# Shaping a nanobody against a bacterial acetyltransferase

Our target was a bacterial acetyltransferase.

Target sequence: MTEQEKAEAGLLYNPNNTTEMAAYRFKIQDAIYEYNKLRPSQVQERRDFLAKIFGKIGKNCNILPPFKCDYGFRIEVGENFFANYNFIILDGNYCRFGDNVWIAPNVSILSAGHPLDVQDRIDGWEYAFPVTVGNNVWIGGSVTIIGGVTIGDNAVIAAGSVVIRDVPADTLVAGNPARVIRKITAEDRKKYQWAEQDRKE

Starting nanobody, numbered sequentially along the chain: QVQLVEYGGGSVQAGGYLRLSCVASGSILDFVVMGWYRQAPGKERELVASIVVPDQINYADSVKGRFTISRDNAKNTVYLQMNSLKPEDTAVYYCAAIDKDDPFTSYWGQGTQVTVSS

Here is the predicted structure of the unmutated complex.
Amino acid sequence: MTEQEKAEAGLLYNPNNTTEMAAYRFKIQDAIYEYNKLRPSQVQERRDFLAKIFGKIGKNCNILPPFKCDYGFRIEVGENFFANYNFIILDGNYCRFGDNVWIAPNVSILSAGHPLDVQDRIDGWEYAFPVTVGNNVWIGGSVTIIGGVTIGDNAVIAAGSVVIRDVPADTLVAGNPARVIRKITAEDRKKYQWAEQDRKE
Amino acid sequence: QVQLVEYGGGSVQAGGYLRLSCVASGSILDFVVMGWYRQAPGKERELVASIVVPDQINYADSVKGRFTISRDNAKNTVYLQMNSLKPEDTAVYYCAAIDKDDPFTSYWGQGTQVTVSS
């Protein structure tokens, strides 16, 4: 098995002892360095840049610089994906996002990790598990999501949360570690005031 | 305490089929990886097939198109359908899993023998 095949199978892999993986990672990181020089107003140019790097990209993707990732081809985003400043993805395994996902500033998606054994870390071993985010998810600022987590449709992840377990659909979660606060229901529409001109009956 | 138990091993003729199952039991039943490994006499254990959450499936090149991995989350069971069996598939087959809350620990079944005669 190649190191890339091992990673995708959820096995320990060594991305530093394979010149192809290391070279590709630098190639992508250098490309992202150039991405981050594009101006915020160059919206279409930024989307077209990422379309050459991401494994899948929907329409109207907008990721505000700065952005960081390792490989790119394991990142898949759906339609109308938006990420604010300082979005970081360590995509040692697939990181997949559905449609209408909104990501606040300083969110980290950490699919990769290192062994607890000291010698295995010194030898450069890693593991990585996929992160999967459904449709219409809102991820608050300064959230961290680790590998192996699935976030259901319509979920809201409160700012500052550390997500180490799956998040059910239609659910608000918060904390470190993040825990379910409650279901999101139609009653939540009543918590906000509408300008009279914008009221919907 | 997690336990994995394999079922369905046995002896068959080349070209035959077998279906292995692996039933997980215990206090933690939320795995990030579940898979099948095999070890032939005098050889190293090798990955046969795995499921990485939510539905990322991987196969060894030697079994692609012949073997199918699947799971039933309600029963905490993972299956390996083995078709078009060859003598080279003769091995002890192990179920393995990695817990979502403790990715540093791998759980292994005790193994089930599969023997394919010429």
């Amino acid at each position: 098995m190649t190191e890339q095949e091992k990673a995708e199978a959820g096995l320990l892999y060594n991305p530093n002892n394979t010149t192809e993986m290391a070279a590709y990672r630098f190639k992508i990181q250098d490309a992202i360095y150039e991405y981050n020089k594009l101006r915020p107003s160059q919206v279409q140019e930024r989307r077209d840049f990422l379309a050459k790097i991401f494994g899948k990209i929907g329409k109207n993707c907008n990721i505000l610089p700065p952005f960081k990732c390792d490989y790119g081809f394991r990142i898949e985003v759906g339609e109308n994906f938006f990420a604010n400043y300082n979005f970081i993805i360590l995509d040692g395994n697939y990181c997949r996002f559905g449609d209408n996902v909104w990501i606040a500033p300083n969110v980290s998606i950490l699919s990769a990790g290192h062994p607890l054994d000291v010698q295995d870390r010194i030898d450069g071993w890693e593991y990585a598990f996929p992160v999967t985010v459904g449709n219409n998810v809102w991820i608050g600022g300064s959230v961290t999501i680790i590998g192996g987590v699935t976030i259901g449709d319509n979920a809201v992840i409160a700012a500052g949360s550390v997500v180490i377990r799956d998040v059910p659909a239609d659910t608000l979660v918060a904390g470190n570690p993040a825990r379910v606060i409650r279901k999101i229901t139609a009653e939540d529409r009543k918590k906000y005031q509408w300008a009279e001109q914008d009221r919907k009956e | 305490q997690v336990q994995l138990v394999e079922y369905g091993g046995g002896s068959v003729q080349a070209g035959g089929y077998l279906r292995l199952s692996c039933v997980a039991s215990g206090s933690i039943l939320d795995f990030v990886v579940m898979g099948w490994y095999r070890q032939a006499p005098g050889k190293e254990r090798e990955l046969v097939a795995s499921i990485v959450v939510p539905d990322q499936i991987n196969y060894a090149d030697s079994v692609k198109g012949r073997f199918t991995i699947s799971r039933d989350n309600a029963k905490n069971t993972v299956y390996l359908q083995m078709n078009s069996l060859k003598p080279e598939d003769t091995a002890v087959y192990y179920c393995a899993a990695i817990d979502k809350d403790d990715p540093f620990t791998s759980y292994w079944g005790q193994g089930t023998q599969v023997t394919v005669s010429s």

Every structure and binding change you will meet here was predicted by computer, and none was measured.

## Trial 1: Gln56→Arg/Asn58→Asp

With Gln56→Arg/Asn58→Asp, binding was expected to decrease relative to the starting nanobody. These mutations put opposite charges into the binder's CDR2 loop. Neither version could be placed reliably on the target, so we had no contacts to explain the drop.

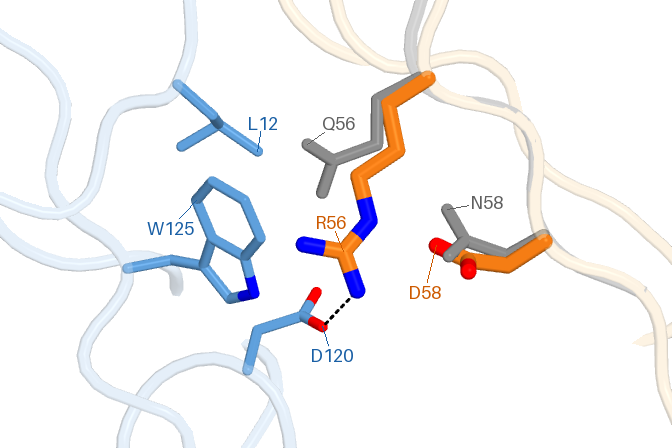
Gln56→Arg/Asn58→Asp with target Leu12, Asp120 and Trp125, showing old side chains in gray, new ones in orange and target residues in blue. These views use one predicted model apiece and draw its polar contacts as dashes; a bond that most other predictions lack is treated as absent in the text.

## Trial 2: Pro54→Asn/Gln56→Leu

Pro54→Asn/Gln56→Leu is worth a look, because it impaired predicted binding. CDR2 gave up a rigid proline and traded a polar amide for a hydrophobic side chain. The binding geometry remained uncertain, and either mutation could have been responsible.

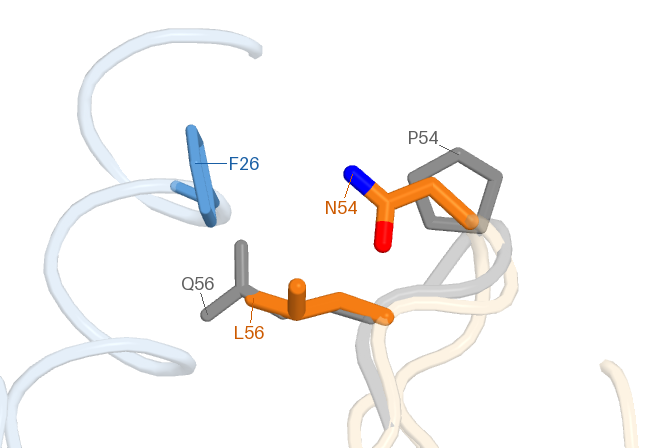
Pro54→Asn/Gln56→Leu with target Phe26, the old binder overlaid on the new pose.

## Trial 3: Pro54→Asn/Phe104→Met

Next came Pro54→Asn/Phe104→Met, whose modelled binding was weaker than that of the starting design. This time the CDR2 asparagine was paired with a flexible methionine in place of an aromatic ring in CDR3. Again, no trustworthy pose emerged.

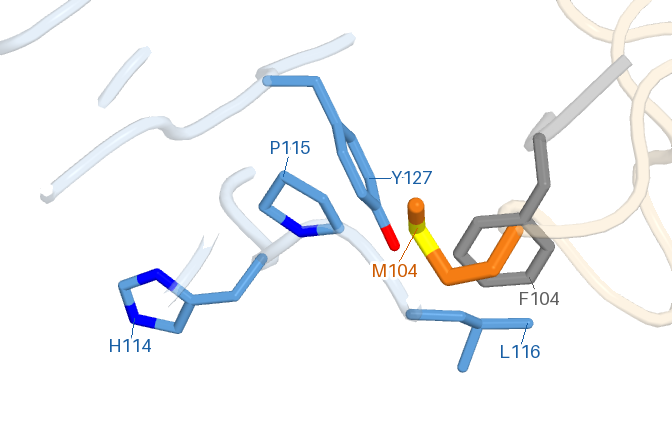
Phe104→Met with target His114, Pro115, Leu116 and Tyr127.

## Trial 4: Val33→Arg/Asn58→Ala

The Val33→Arg/Asn58→Ala variant was predicted to bind the target worse. A small hydrophobic residue in CDR1 became long and positively charged, while position 58 lost its amide. Without dependable contacts, the cause stayed open.

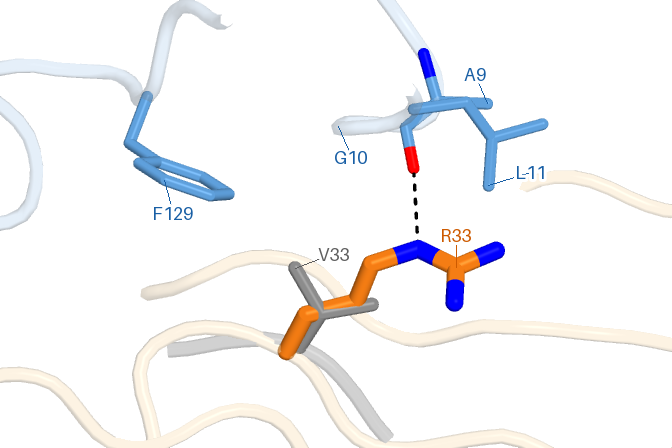
Val33→Arg with target Ala9, Gly10, Leu11 and Phe129.

## Trial 5: Pro54→Gln/Asp101→Leu

Once Pro54→Gln/Asp101→Leu was introduced, binding was expected to fall below that of the starting design. The pair freed the CDR2 backbone from proline's constraint and removed a negative charge from CDR3. The model still could not settle where the binder sat.

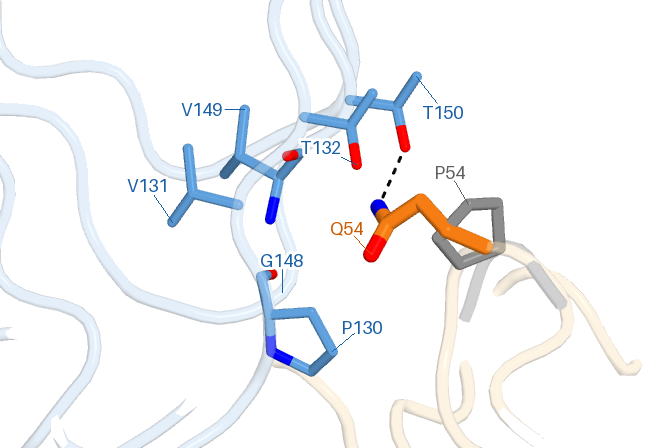
Pro54→Gln with target Pro130, Thr132, Gly148 and Thr150.

## Trial 6: Val32→Asn/Asp101→Asn

Now consider Val32→Asn/Asp101→Asn, which left predicted binding about where it was. CDR1 became more polar and CDR3 lost a charge with little change in shape. A tie between two uncertain complexes told us little, and we kept the starting design.

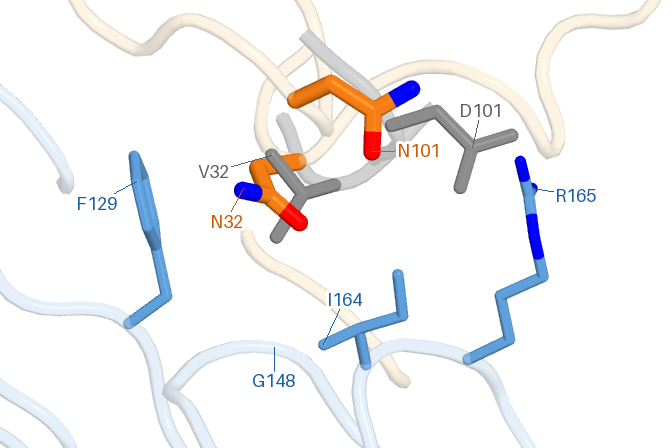
Val32→Asn/Asp101→Asn with target Phe129, Gly148, Ile164 and Arg165.

## Trial 7: Val33→Pro/Asn58→Arg

For Val33→Pro/Asn58→Arg, computed binding was weaker than that of the starting nanobody. Proline removed a backbone hydrogen-bond donor in CDR1, and arginine added positive charge to CDR2. We had no reliable interface against which to judge either change.

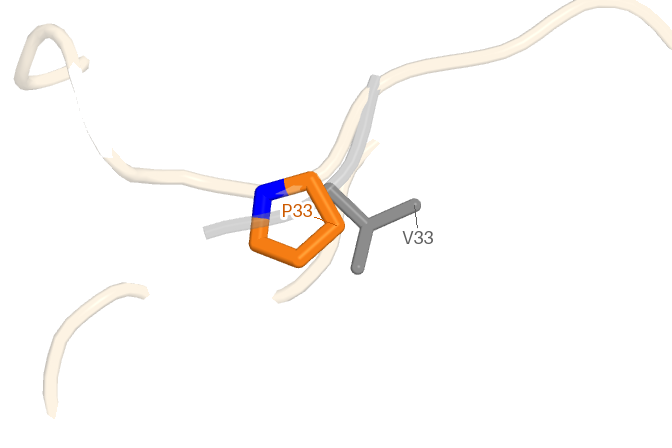
Val33→Pro with the old binder overlaid on the new pose and no target residue close enough to draw.

## Trial 8: Pro54→Leu/Asp101→Gly

The Pro54→Leu/Asp101→Gly variant bound worse in the prediction. Both mutations could have loosened their loops, which generally makes a bound shape costlier to adopt. With the pose unresolved, though, that was only a guess.

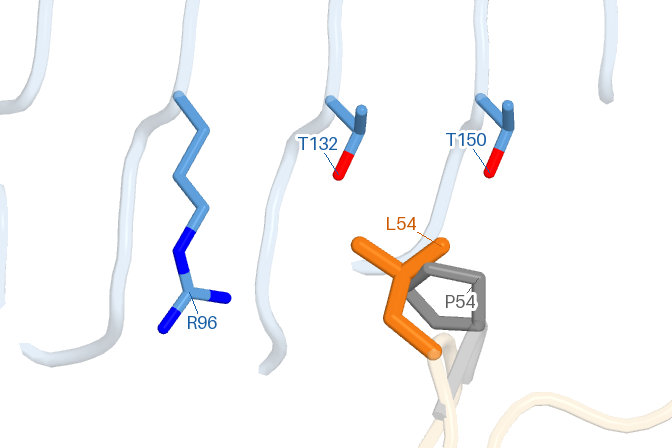
Pro54→Leu with target Arg96, Thr132 and Thr150.

## Trial 9: Val33→Ile/Ile98→Tyr

With Val33→Ile/Ile98→Tyr, binding was expected to decline. Both side chains grew, one by a single carbon in CDR1 and the other into an aromatic ring in CDR3. The extra bulk brought no convincing placement on the target.

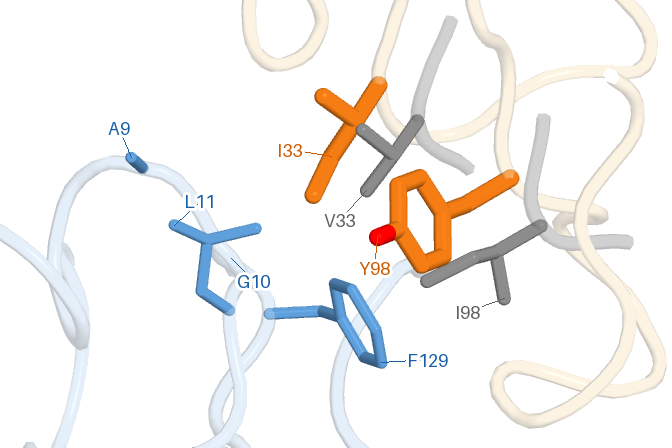
Val33→Ile/Ile98→Tyr with target Ala9, Gly10, Leu11 and Phe129.

## Trial 10: Lys100→Phe/Pro103→Phe

Take Lys100→Phe/Pro103→Phe, which reduced predicted binding. CDR3 gained two hydrophobic rings at the cost of a positive charge and a proline. No reliable contacts explained the result, and the starting nanobody remained the best design so far.

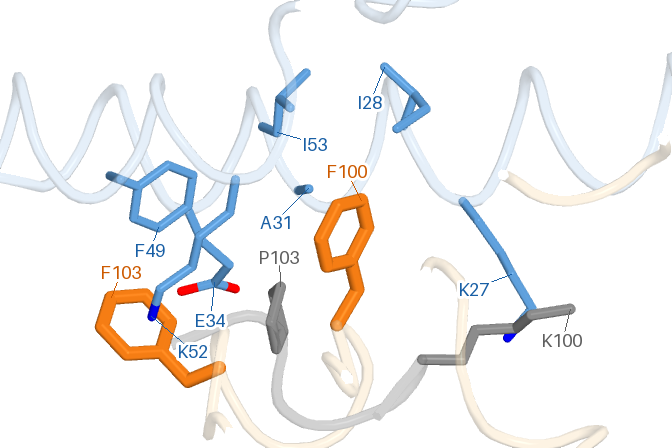
Lys100→Phe/Pro103→Phe with target Lys27, Ile28, Phe49 and Ile53, the old binder overlaid on the new pose.

## Trial 11: Asn58→Tyr/Phe104→His

When Asn58→Tyr/Phe104→His was assessed, its predicted binding was far stronger than that of the starting design. At last we had a well-defined pose. In CDR2, the binder's Tyr58 lay against target Met1 and Ala9. In CDR3, His104 rested on target Pro115 and Asp120 and hydrogen-bonded to the backbone of Leu116.

Tyrosine offers a broad face for covering nonpolar side chains, while histidine adds polar nitrogens to a flat ring. Together they may have anchored two separate patches, although we could not divide the credit. We carried both forward.

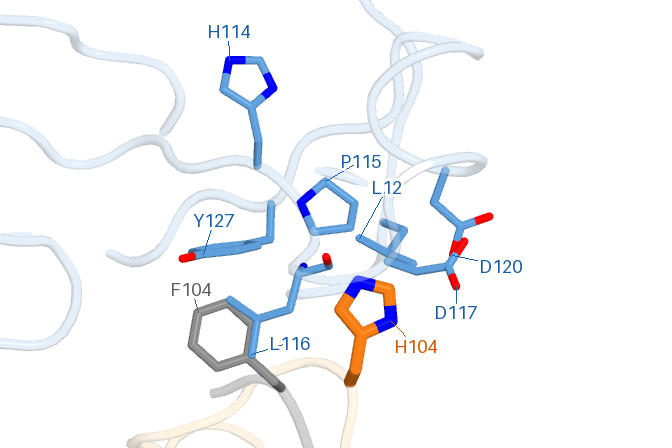
Phe104→His with target His114, Pro115, Leu116, Asp120 and Tyr127.

## Trial 12: Val32→Met/Pro54→Asn

The Val32→Met/Pro54→Asn variant was predicted to bind far worse than the best design so far. The binder's Val32 had leaned on target Phe129, while Pro54 had only grazed target Thr132 and Thr150. After the mutations, the pose became unreliable.

Methionine may have been too long for the spot beside Phe129, or proline may have mattered more for loop shape than for contact. We kept neither mutation.

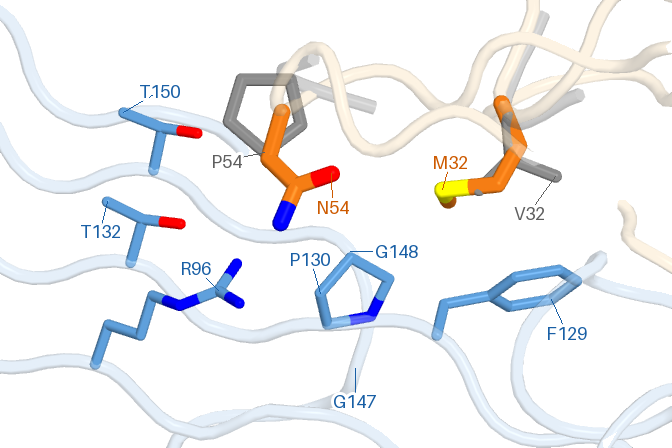
Val32→Met/Pro54→Asn with target Phe129, Pro130, Thr132 and Thr150.

## Trial 13: Pro54→Arg/Tyr58→Asn

Under Pro54→Arg/Tyr58→Asn, binding was expected to decrease relative to the best design so far. Restoring asparagine removed the ring that had covered target Met1 and Ala9, and arginine replaced the proline beside the two target threonines. The defined pose disappeared.

That fitted a role for the binder's Tyr58 without isolating it, since every variant that replaced Pro54 had also fared worse. Tyr58 and Pro54 stayed.

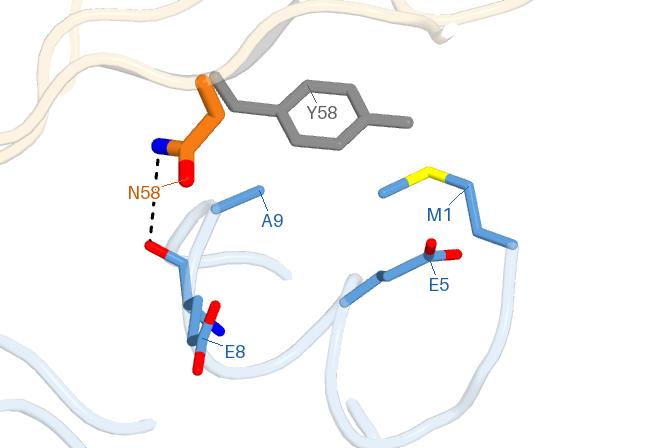
Tyr58→Asn with target Met1, Glu5, Glu8 and Ala9.

## Trial 14: Val52→Leu/Lys100→Arg

Val52→Leu/Lys100→Arg deserves a look, because it improved predicted binding. In CDR2, Val52 had touched target Ala9 and Pro130. The longer leucine kept both and reached target Gly10, although the binder's Val33 lost its own contact with that glycine.

In CDR3, Lys100 had formed a salt bridge with target Asp166. Arginine preserved it, added a hydrogen bond to the backbone of target Gly148, and lay against target Arg165. Its guanidinium group can serve several partners at once. Both mutations extended existing contacts, so either or both could have helped, and the pair went forward.

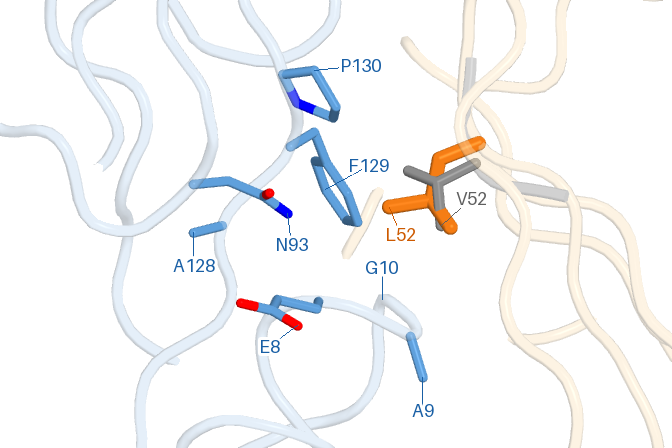
Val52→Leu with target Ala9, Gly10, Phe129 and Pro130.

## Trial 15: Pro103→Phe/His104→Tyr

For Pro103→Phe/His104→Tyr, modelled binding was stronger than that of the best design so far. Going in, the binder's Pro103 sat on target Tyr127 and Phe129, and His104 touched target Pro115, Leu116 and Tyr127. Afterwards, the two CDR3 positions had roughly traded partners. Phe103 covered Leu116, while Tyr104 met Tyr127 and Phe129 and hydrogen-bonded to the backbone of target Gly147.

Larger rings plausibly suited these hydrophobic loop residues. Notice that Phe103 had also appeared in the weaker variant of trial 10, so its value may have depended on the surrounding sequence. We kept both mutations.

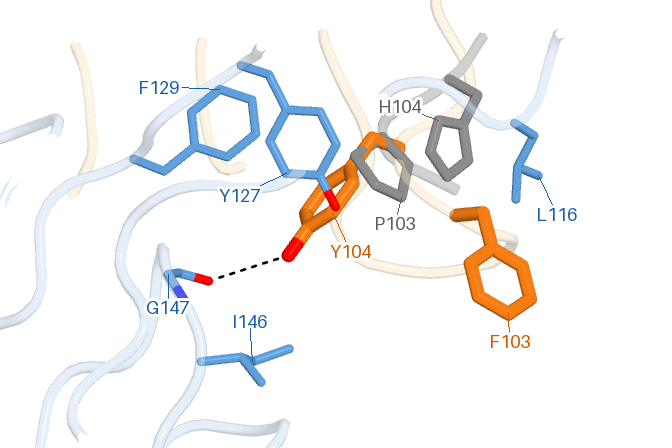
Pro103→Phe/His104→Tyr with target Leu116, Tyr127, Phe129 and Gly147.

## What this target wants from a binder

The best design overall came from trial 15. It carried Val52→Leu/Asn58→Tyr/Lys100→Arg/Pro103→Phe/Phe104→Tyr, had a confidently modelled interface, and was predicted to bind far better than the start.

Final nanobody: QVQLVEYGGGSVQAGGYLRLSCVASGSILDFVVMGWYRQAPGKERELVASILVPDQIYYADSVKGRFTISRDNAKNTVYLQMNSLKPEDTAVYYCAAIDRDDFYTSYWGQGTQVTVSS

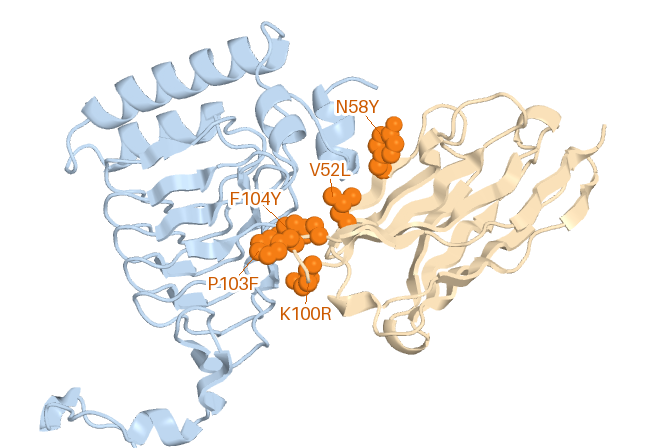
The final complex, with the target in pale blue, the binder in pale orange and side chains that differ from the start as orange spheres.

The predictions favored nonpolar cover for the target's loops. Binder Val32, Val33, Ile98 and Tyr104 gathered around target Phe129, and Phe103 covered Leu116. Near the target's N-terminus, they favored an aromatic side chain at binder position 58 for Met1 and Ala9, and leucine at 52 to span Ala9, Gly10 and Pro130. The binder's framework Leu47 added contact with Leu11.

The favored design also paired its polar groups. Binder Arg100 and Asp101 formed salt bridges with target Asp166 and Arg165, respectively. Binder Gln56 hydrogen-bonded to target Asn93, Arg96 and the Glu8 backbone, while Ser50, Arg100 and Tyr104 found the target backbone at Ala9, Gly148 and Gly147.

As for what to avoid, the predictions disfavored every variant that replaced binder Pro54, Val33 or Gln56, along with those placing aspartate, alanine or arginine at 58. Mutations always came in pairs, and many variants lacked a reliable pose, so treat these as cautions. What the predictions favored was keeping those three residues and extending nearby contacts with leucine, arginine and aromatic rings.